The starting design, an 85-residue minibinder, lay against a largely helical face of a bacterial DUF6922 domain-containing protein, touching it with its first, second and fourth helices.

Target sequence: MTFPPAVRACLWSYAVSALDIERDRTLIITNVLNYGTKEATKWLFSQYSARQIAAVVQKPLPGRWDKKSLALWALLFGVTPELRGRFSDAYALRSIG

Starting binder sequence: EEEEEEEKEERELKEMLKQKSDEELFDILEIMIFIARKYGEYVEPFKDFYKEVKRRLSYSIIVRAVRYFRKFIRKVLEKEEKEEQ

Folding the sequences together gives this model.
């Protein structure tokens, strides 16, 4: 699967050639909503249903979201994100090592 | 009480929008228009919002556009849920 350049820019830390659009949809949606330009976001809504995208916003991956981006998309969709555990702080608990 | 909650949400939305650059605000509007067109919604109100914001940046107009979009997208989400059952 080949991603548009604007989408690949959101996935810079991944081997995009190994990503699968259905298997990795939560990751792809999360990254585009957090980092994407207008073009990447339009692609996202062309690729996934509104329900699929809203579901990711409603159950956000801990430690993967910019707080302002999550607040914006939650407000646009009219959903309340389910914040499990120590959202956004889970990654900052301590260095792994 | 519902009216108070709506007014609180509007204030919060305006505060969020004030933190956005002009380009980001226009991008938000264009994205809402794109989504509305994809799902066959009558897009005339969004075009009017876009023209007014482009002529003169107004957070109040963008807030109105967002409220309209939220009603629209809720209908889309409900329709998609039924189709998957």
């Amino acid at each position: 699967m080949t991603f548009p350049p604007a989408v690949r820019a959101c996935l810079w830390s991944y081997a995009v050639s190994a990503l699968d659009i259905e298997r990795d949809r939560t990751l792809i949606i999360t990254n585009v909503l957090n980092y994407g330009t207008k073009e990447a976001t339009k692609w996202l809504f062309s690729q996934y249903s509104a329900r699929q995208i809203a579901a990711v916003v409603q159950k956000p991956l801990p430690g993967r979201w910019d707080k302002k981006s999550l607040a914006l998309w939650a407000l646009l969709f009219g959903v309340t994100p389910e914040l499990r555990g120590r959202f956004s702080d889970a990654y900052a608990l301590r260095s792994i090592g | 009480e519902e009216e108070e909650e709506e007014e609180k949400e509007e204030r919060e939305l305006k505060e969020m929008l004030k933190q956005k650059s002009d380009e980001e605000l226009f991008d938000i509007l264009e994205i809402m228009i794109f989504i509305a067109r994809k799902y066959g919604e009558y897009v005339e109100p969004f075009k009017d919002f876009y023209k007014e914001v482009k002529r003169r940046l107004s957070y109040s107009i963008i807030v109105r556009a967002v409220r309209y979009f939220r009603k629209f997208i809720r209908k889309v989400l409900e329709k998609e849920e039924k189709e998957e059952q």

Binder L13, M16, I28, V66, F69 and I73 covered a hydrophobic patch formed by target A71, L72, L75, L76 and F77. Along helix 2, binder I31, F34 and I35 rested on target T41, K42 and F45, while D27 and E30 formed salt bridges with target K38. Near the end of helix 4, binder L77, E80 and E84 gathered around target R51. All structures and binding outcomes here are computational estimates, and none was measured.

Each variant was built on the best design so far, the incumbent, and compared with it. Residues belong to the binder unless assigned to the target.

When M32->I/R70->W was modeled, the complex was destabilized. I32 reached target L76, but W70, although it kept the hydrogen bond to the backbone of target L75, traded packing on target L75 and L76 for G78. V66 also lost target L76, so poorer coverage of the leucines may have been the cost.

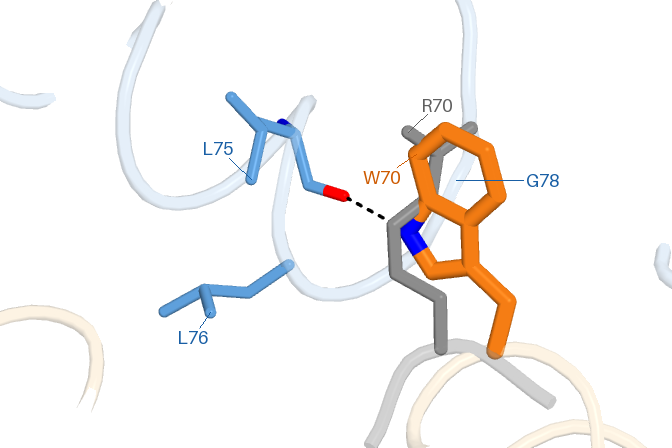
R70->W beside target L75, L76 and G78, with the old side chain gray, the new one orange and the target blue. The close-ups each come from a single predicted structure, whose polar contacts are dashed; the text follows the consensus of the predictions, so the two can differ.

I35->M/F69->M/R70->M/E81->Q made predicted binding weaker. M35 and M70 preserved their predecessors' packing, and Q81 settled against target R51. However, M69 found no steady partner where phenylalanine had covered target L76, and V66 slipped off the same leucine, a plausible source of the decline.

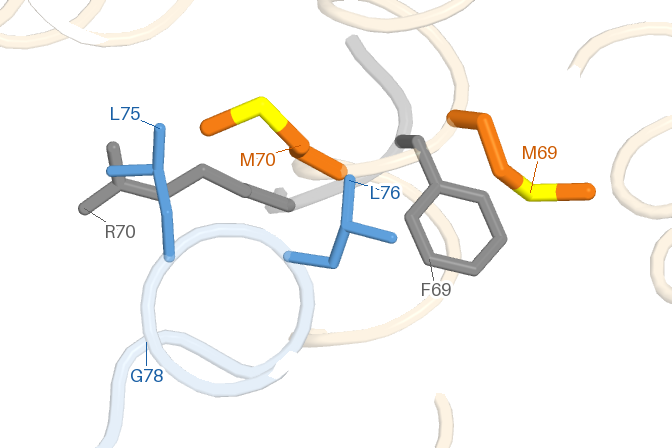
R70->M and F69->M with target L75, L76 and G78.

The model suggested that E30->S/I73->Q left affinity far lower than before. The short, neutral serine gave up the salt bridge to target K38. Q73 still lay on target F77, but brought a polar amide to a hydrophobic surface. Either edit could have been responsible.

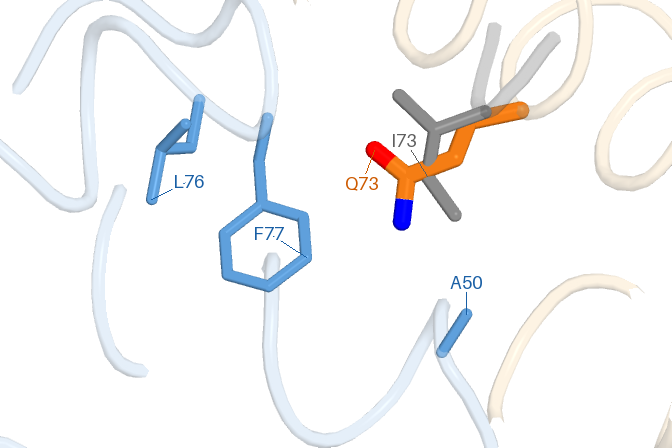
I73->Q with target A50, L76 and F77.

With F34->N/V76->I introduced, the computed verdict for binding was essentially no change. N34 lost the phenylalanine's packing on target K42, and position 76 only grazed target A50 with either side chain. Fresh contacts from I31 and I35 to target W73 may have offset the loss.

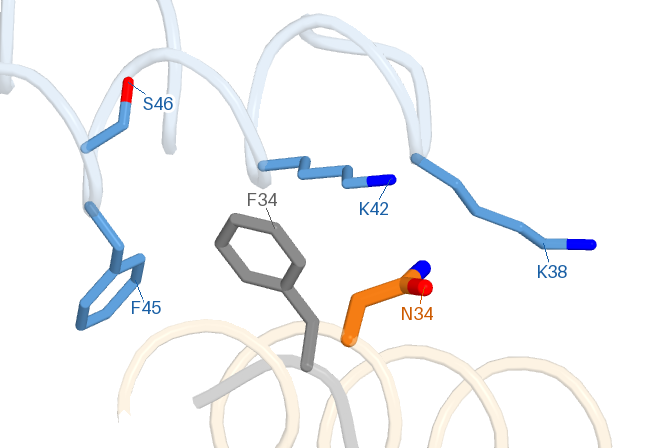
F34->N with target K38, K42, F45 and S46.

The next change was K20->Y/I35->V, and the predicted outcome was an improvement. The lysine, in the loop after helix 1, had merely brushed target L72. Tyrosine packed on target L72 and K68 and hydrogen-bonded to the latter's backbone, while Q19 gained a backbone hydrogen bond to target K68. V35 stayed on target F45. The new ring seemed the likelier contributor, though it was not tested alone. This variant became the incumbent.

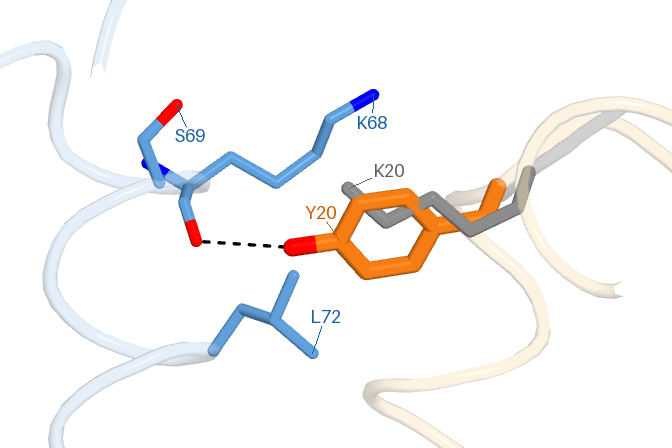
K20->Y with target K68, S69 and L72.

When R70->K/L77->M was modeled, the complex was stabilized. K70 packed on target L75 and L76 as arginine had. M77 retained target A50, R51 and A54 and added F77, perhaps because a longer, unbranched side chain could bridge the two surfaces. Nearby, E80 gained packing on target S49 and A50. Both edits were carried forward.

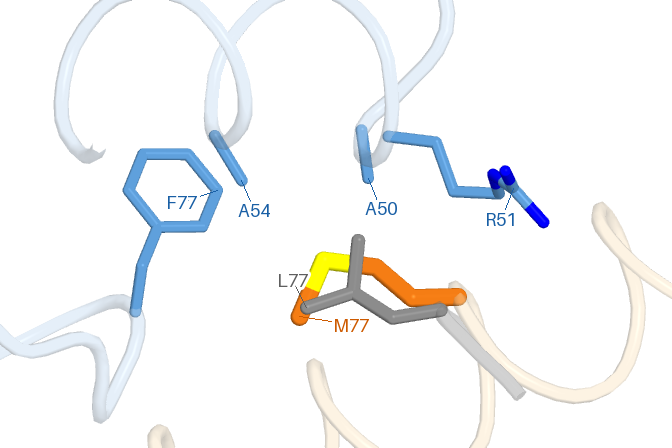
L77->M with target A50, R51, A54 and F77.

M16->L/D27->P/F34->Y/F69->Y made predicted binding much weaker. L16, Y34 and Y69 all kept their partners, but P27 lost the salt bridge to target K38. Proline also lacks the amide hydrogen that a helix uses, and distortion of helix 2 might explain why E30 lost its salt bridge to target K42 and binder K38 its hydrogen bond to the backbone of target F45.

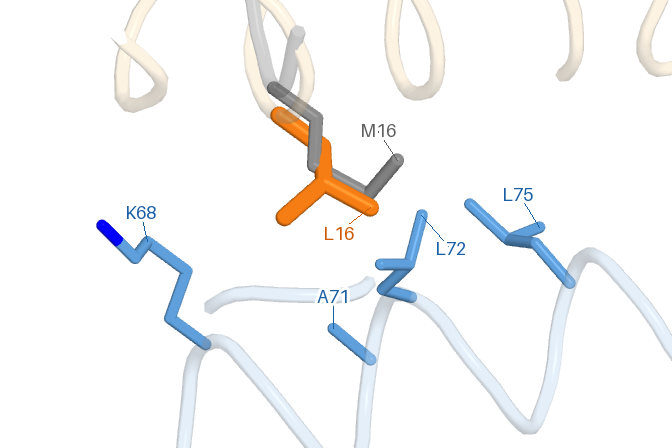
M16->L with target K68, A71, L72 and L75.

The model suggested that M16->V/Y20->H left affinity about where it was. Valine, though smaller, still touched target A71, L72 and L75. Histidine reproduced both the tyrosine's packing and its hydrogen bond to the backbone of target K68, so a smaller ring apparently sufficed. The incumbent stayed.

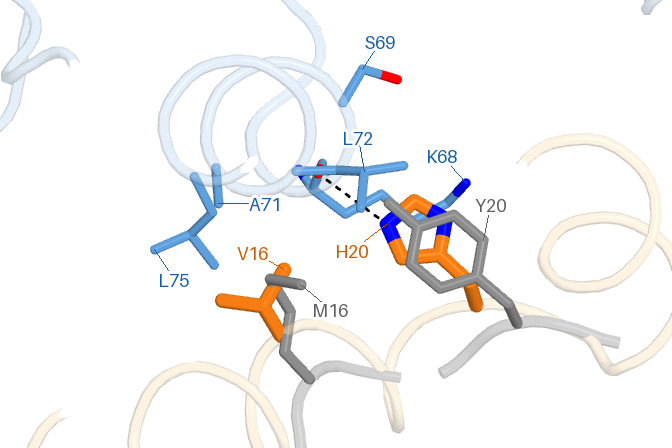
Y20->H and M16->V with target K68, S69, A71, L72 and L75.

With Y20->L/E30->R/E80->M/E81->P introduced, the computed verdict was severe impairment. R30 replaced salt bridges to target K38 and K42 with a positive charge close to the first of them. P81 and E84 both lost salt bridges to target R51, and M80 no longer bonded to the backbone of target A50. L20 gave up target L72 and its hydrogen bond. Blame could not be divided, but the charge match had deteriorated at two basic sites.

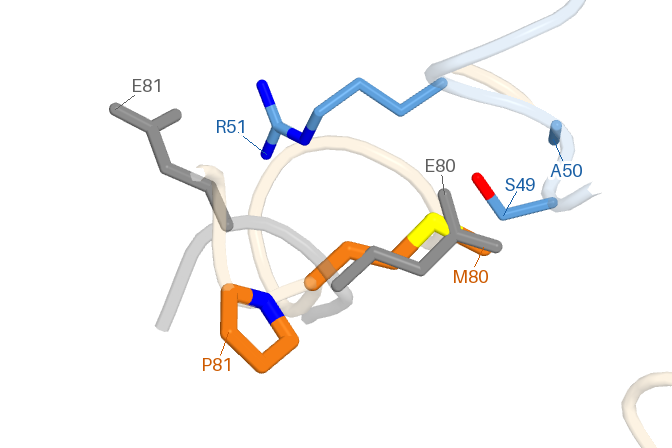
E80->M and E81->P with target S49, A50 and R51.

The binder next received M16->V/Y20->F/R37->E/V66->G, with no appreciable change in predicted binding. F20 packed on target K68 and L72 without a hydrogen bond, hinting that the ring mattered more than the hydroxyl. Position 37 had no steady contact before or after. V16 and G66 both let go of target L75, possibly balanced by new packing from I31 and M32 on target F45 and L76, respectively.

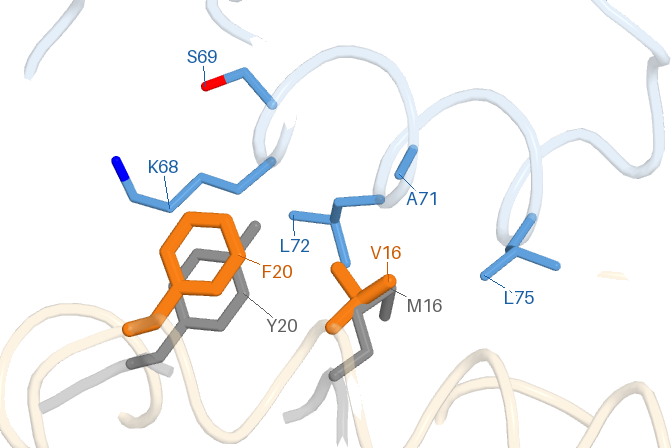
M16->V and Y20->F with target K68, S69, A71, L72 and L75.

When E2->S/M16->V/Y68->L/I73->M was modeled, the complex was stabilized. Positions 2 and 68 made no steady contact with the target in either form. V16 kept the methionine's three partners, and M73 held target F77 while releasing A50. I31 gained target F45 and K70 gained target G78, but a salt bridge and a hydrogen bond disappeared elsewhere. The contacts offered no clear explanation for the gain. All four edits entered the incumbent.

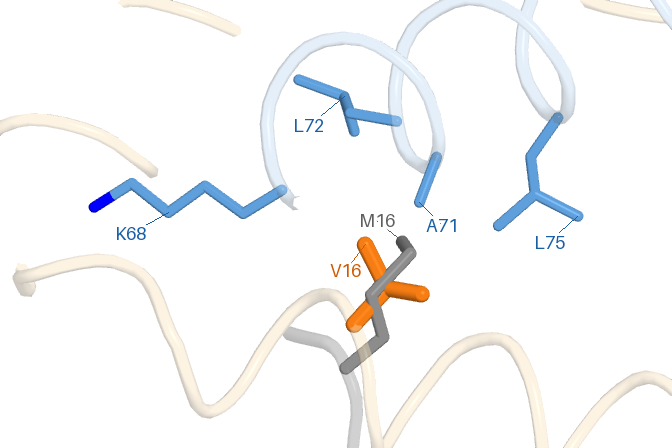
M16->V with target K68, A71, L72 and L75.

Y20->M/F34->K made predicted binding weaker. Methionine kept target L72 but lost the packing on target K68 and the hydrogen bonds that tyrosine now made to the backbone of target K68 and S69. K34 still lay along target K42, setting one lysine against another. Loss of the ring and charge repulsion were both credible causes.

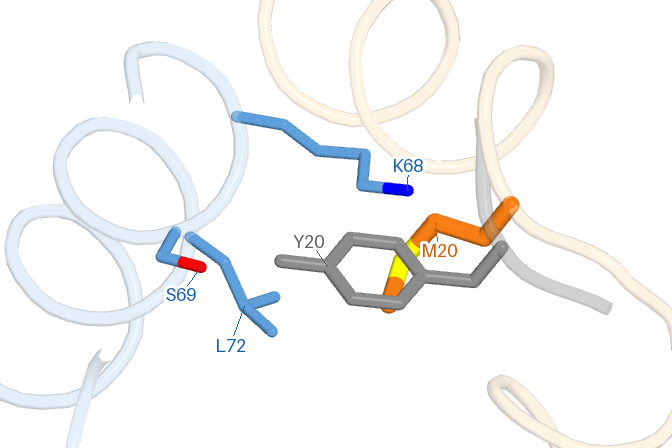
Y20->M with target K68, S69 and L72.

The model suggested that E9->M/Q19->K left affinity roughly unchanged. M9 only skimmed target L75, where glutamate had made no steady contact. K19 continued to pack on target K68 but lacked the backbone hydrogen bond, which therefore appeared dispensable.

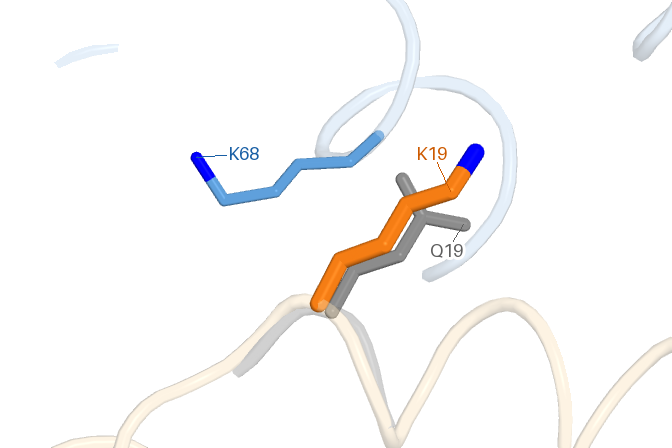
Q19->K with target K68.

With F34->Y/K38->L introduced, the computed verdict was little or no change. Y34 lay on target K42 just as phenylalanine had. At binder position 38, leucine exchanged a hydrogen bond to the backbone of target F45 for packing on that residue, seemingly an even trade.

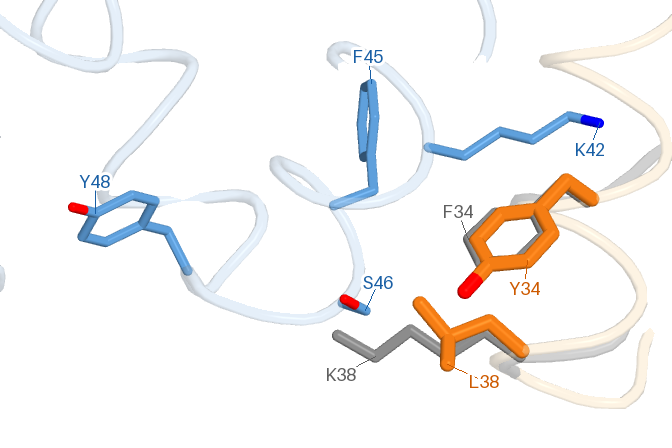
K38->L and F34->Y with target K42, F45, S46 and Y48.

Another change was K38->H/F69->V, and the predicted outcome was a steep decline. H38 preserved the hydrogen bond to target F45 and added packing on target S46. V69 still touched target L76, but V16, I31 and K70 each lost a contact. Replacing the large ring with valine may have unsettled packing across the interface, although the histidine could not be excluded as a cause.

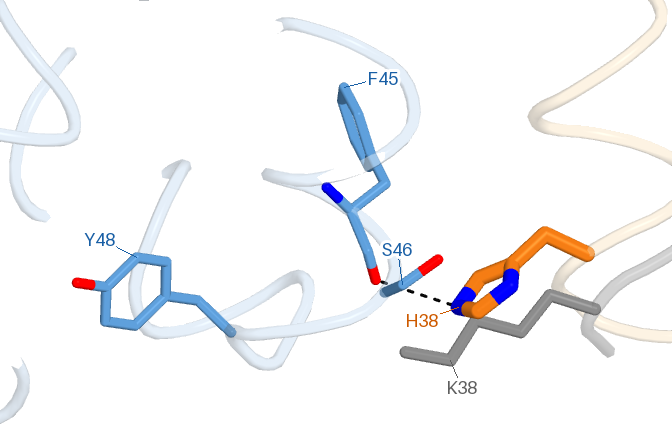
K38->H with target F45, S46 and Y48.

When E23->R/L57->F was modeled, the complex was essentially unaffected. Neither position 23, in helix 2, nor position 57, in a loop, made steady contact with the target before or after, which probably explained the indifference even to a charge reversal.

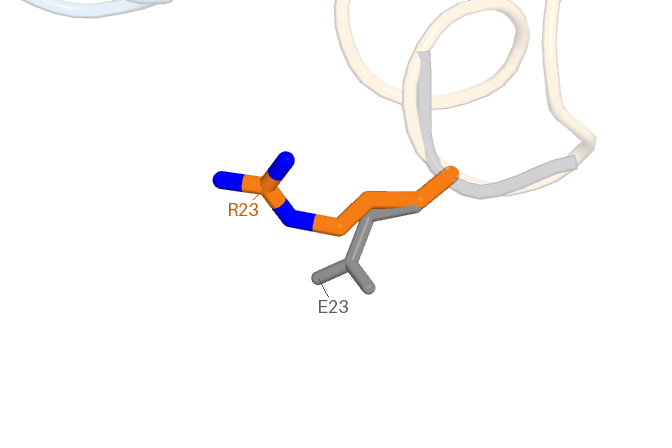
E23->R, with no target residue close enough to be drawn.

Y39->L/F69->S made predicted binding far weaker. Y39 had only brushed target A50, so leucine's lack of contact looked a small loss. The small, polar S69, by contrast, scarcely reached target L76, and M77 lost target A54. Gains elsewhere did not compensate, and suspicion again fell on the removal of F69.

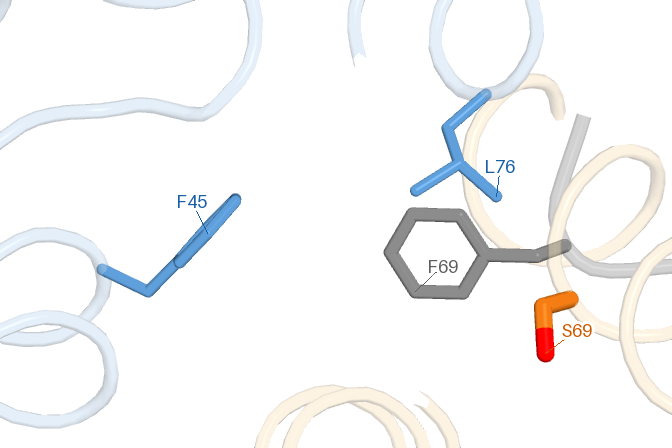
F69->S with target F45 and L76.

The model suggested that Q19->K/Y20->F/E30->D/F34->Y left affinity much where it had been. K19 and F20 shed their hydrogen bonds but kept their packing, and Y34 remained on target K42. D30 formed salt bridges with both target K38 and K42, suggesting that a shorter acid served equally well. The incumbent was retained.

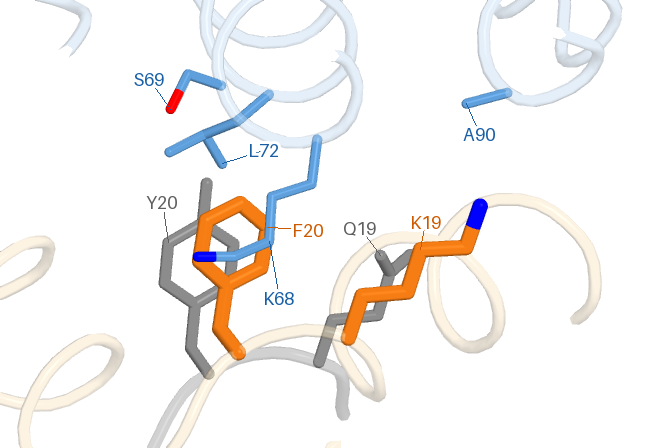
Y20->F and Q19->K with target K68, S69, L72 and A90.

The best design overall thus carried E2->S/M16->V/K20->Y/I35->V/Y68->L/R70->K/I73->M/L77->M. Its predicted binding was far better than that of the starting design, and its interface was modeled with confidence.

Final binder sequence: ESEEEEEKEERELKEVLKQYSDEELFDILEIMIFVARKYGEYVEPFKDFYKEVKRRLSYSIIVRAVRLFKKFMRKVMEKEEKEEQ

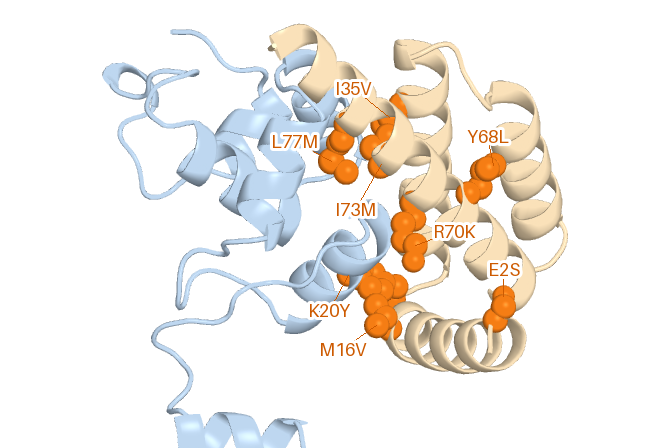
The whole final complex, with the target pale blue, the binder pale orange and side chains that differ from the start as orange spheres.

The predictions favored a hydrophobic center bordered by acidic residues, although edits always came in groups and each preference remains an inference. L13, V16, I28, V66 and F69 covered target L72, L75 and L76, while I31 and V35 met target F45. Phenylalanine looked especially important at position 69, since every variant replacing it, even with tyrosine, fared worse. Methionines at 73 and 77 suited target F77. Position 20 favored an aromatic ring against target K68 and L72, with tyrosine, phenylalanine and histidine all serving.

Around that center, the predictions favored acids at binder positions 27 and 30, facing target K38, and at 80, 81 and 84, around target R51. Positions 19, 34 and 38 allowed some latitude. They argued against positive charges at 30 or 34, proline in the contacting helices, tryptophan at 70, and polar replacements for the hydrophobic side chains at 69 and 73.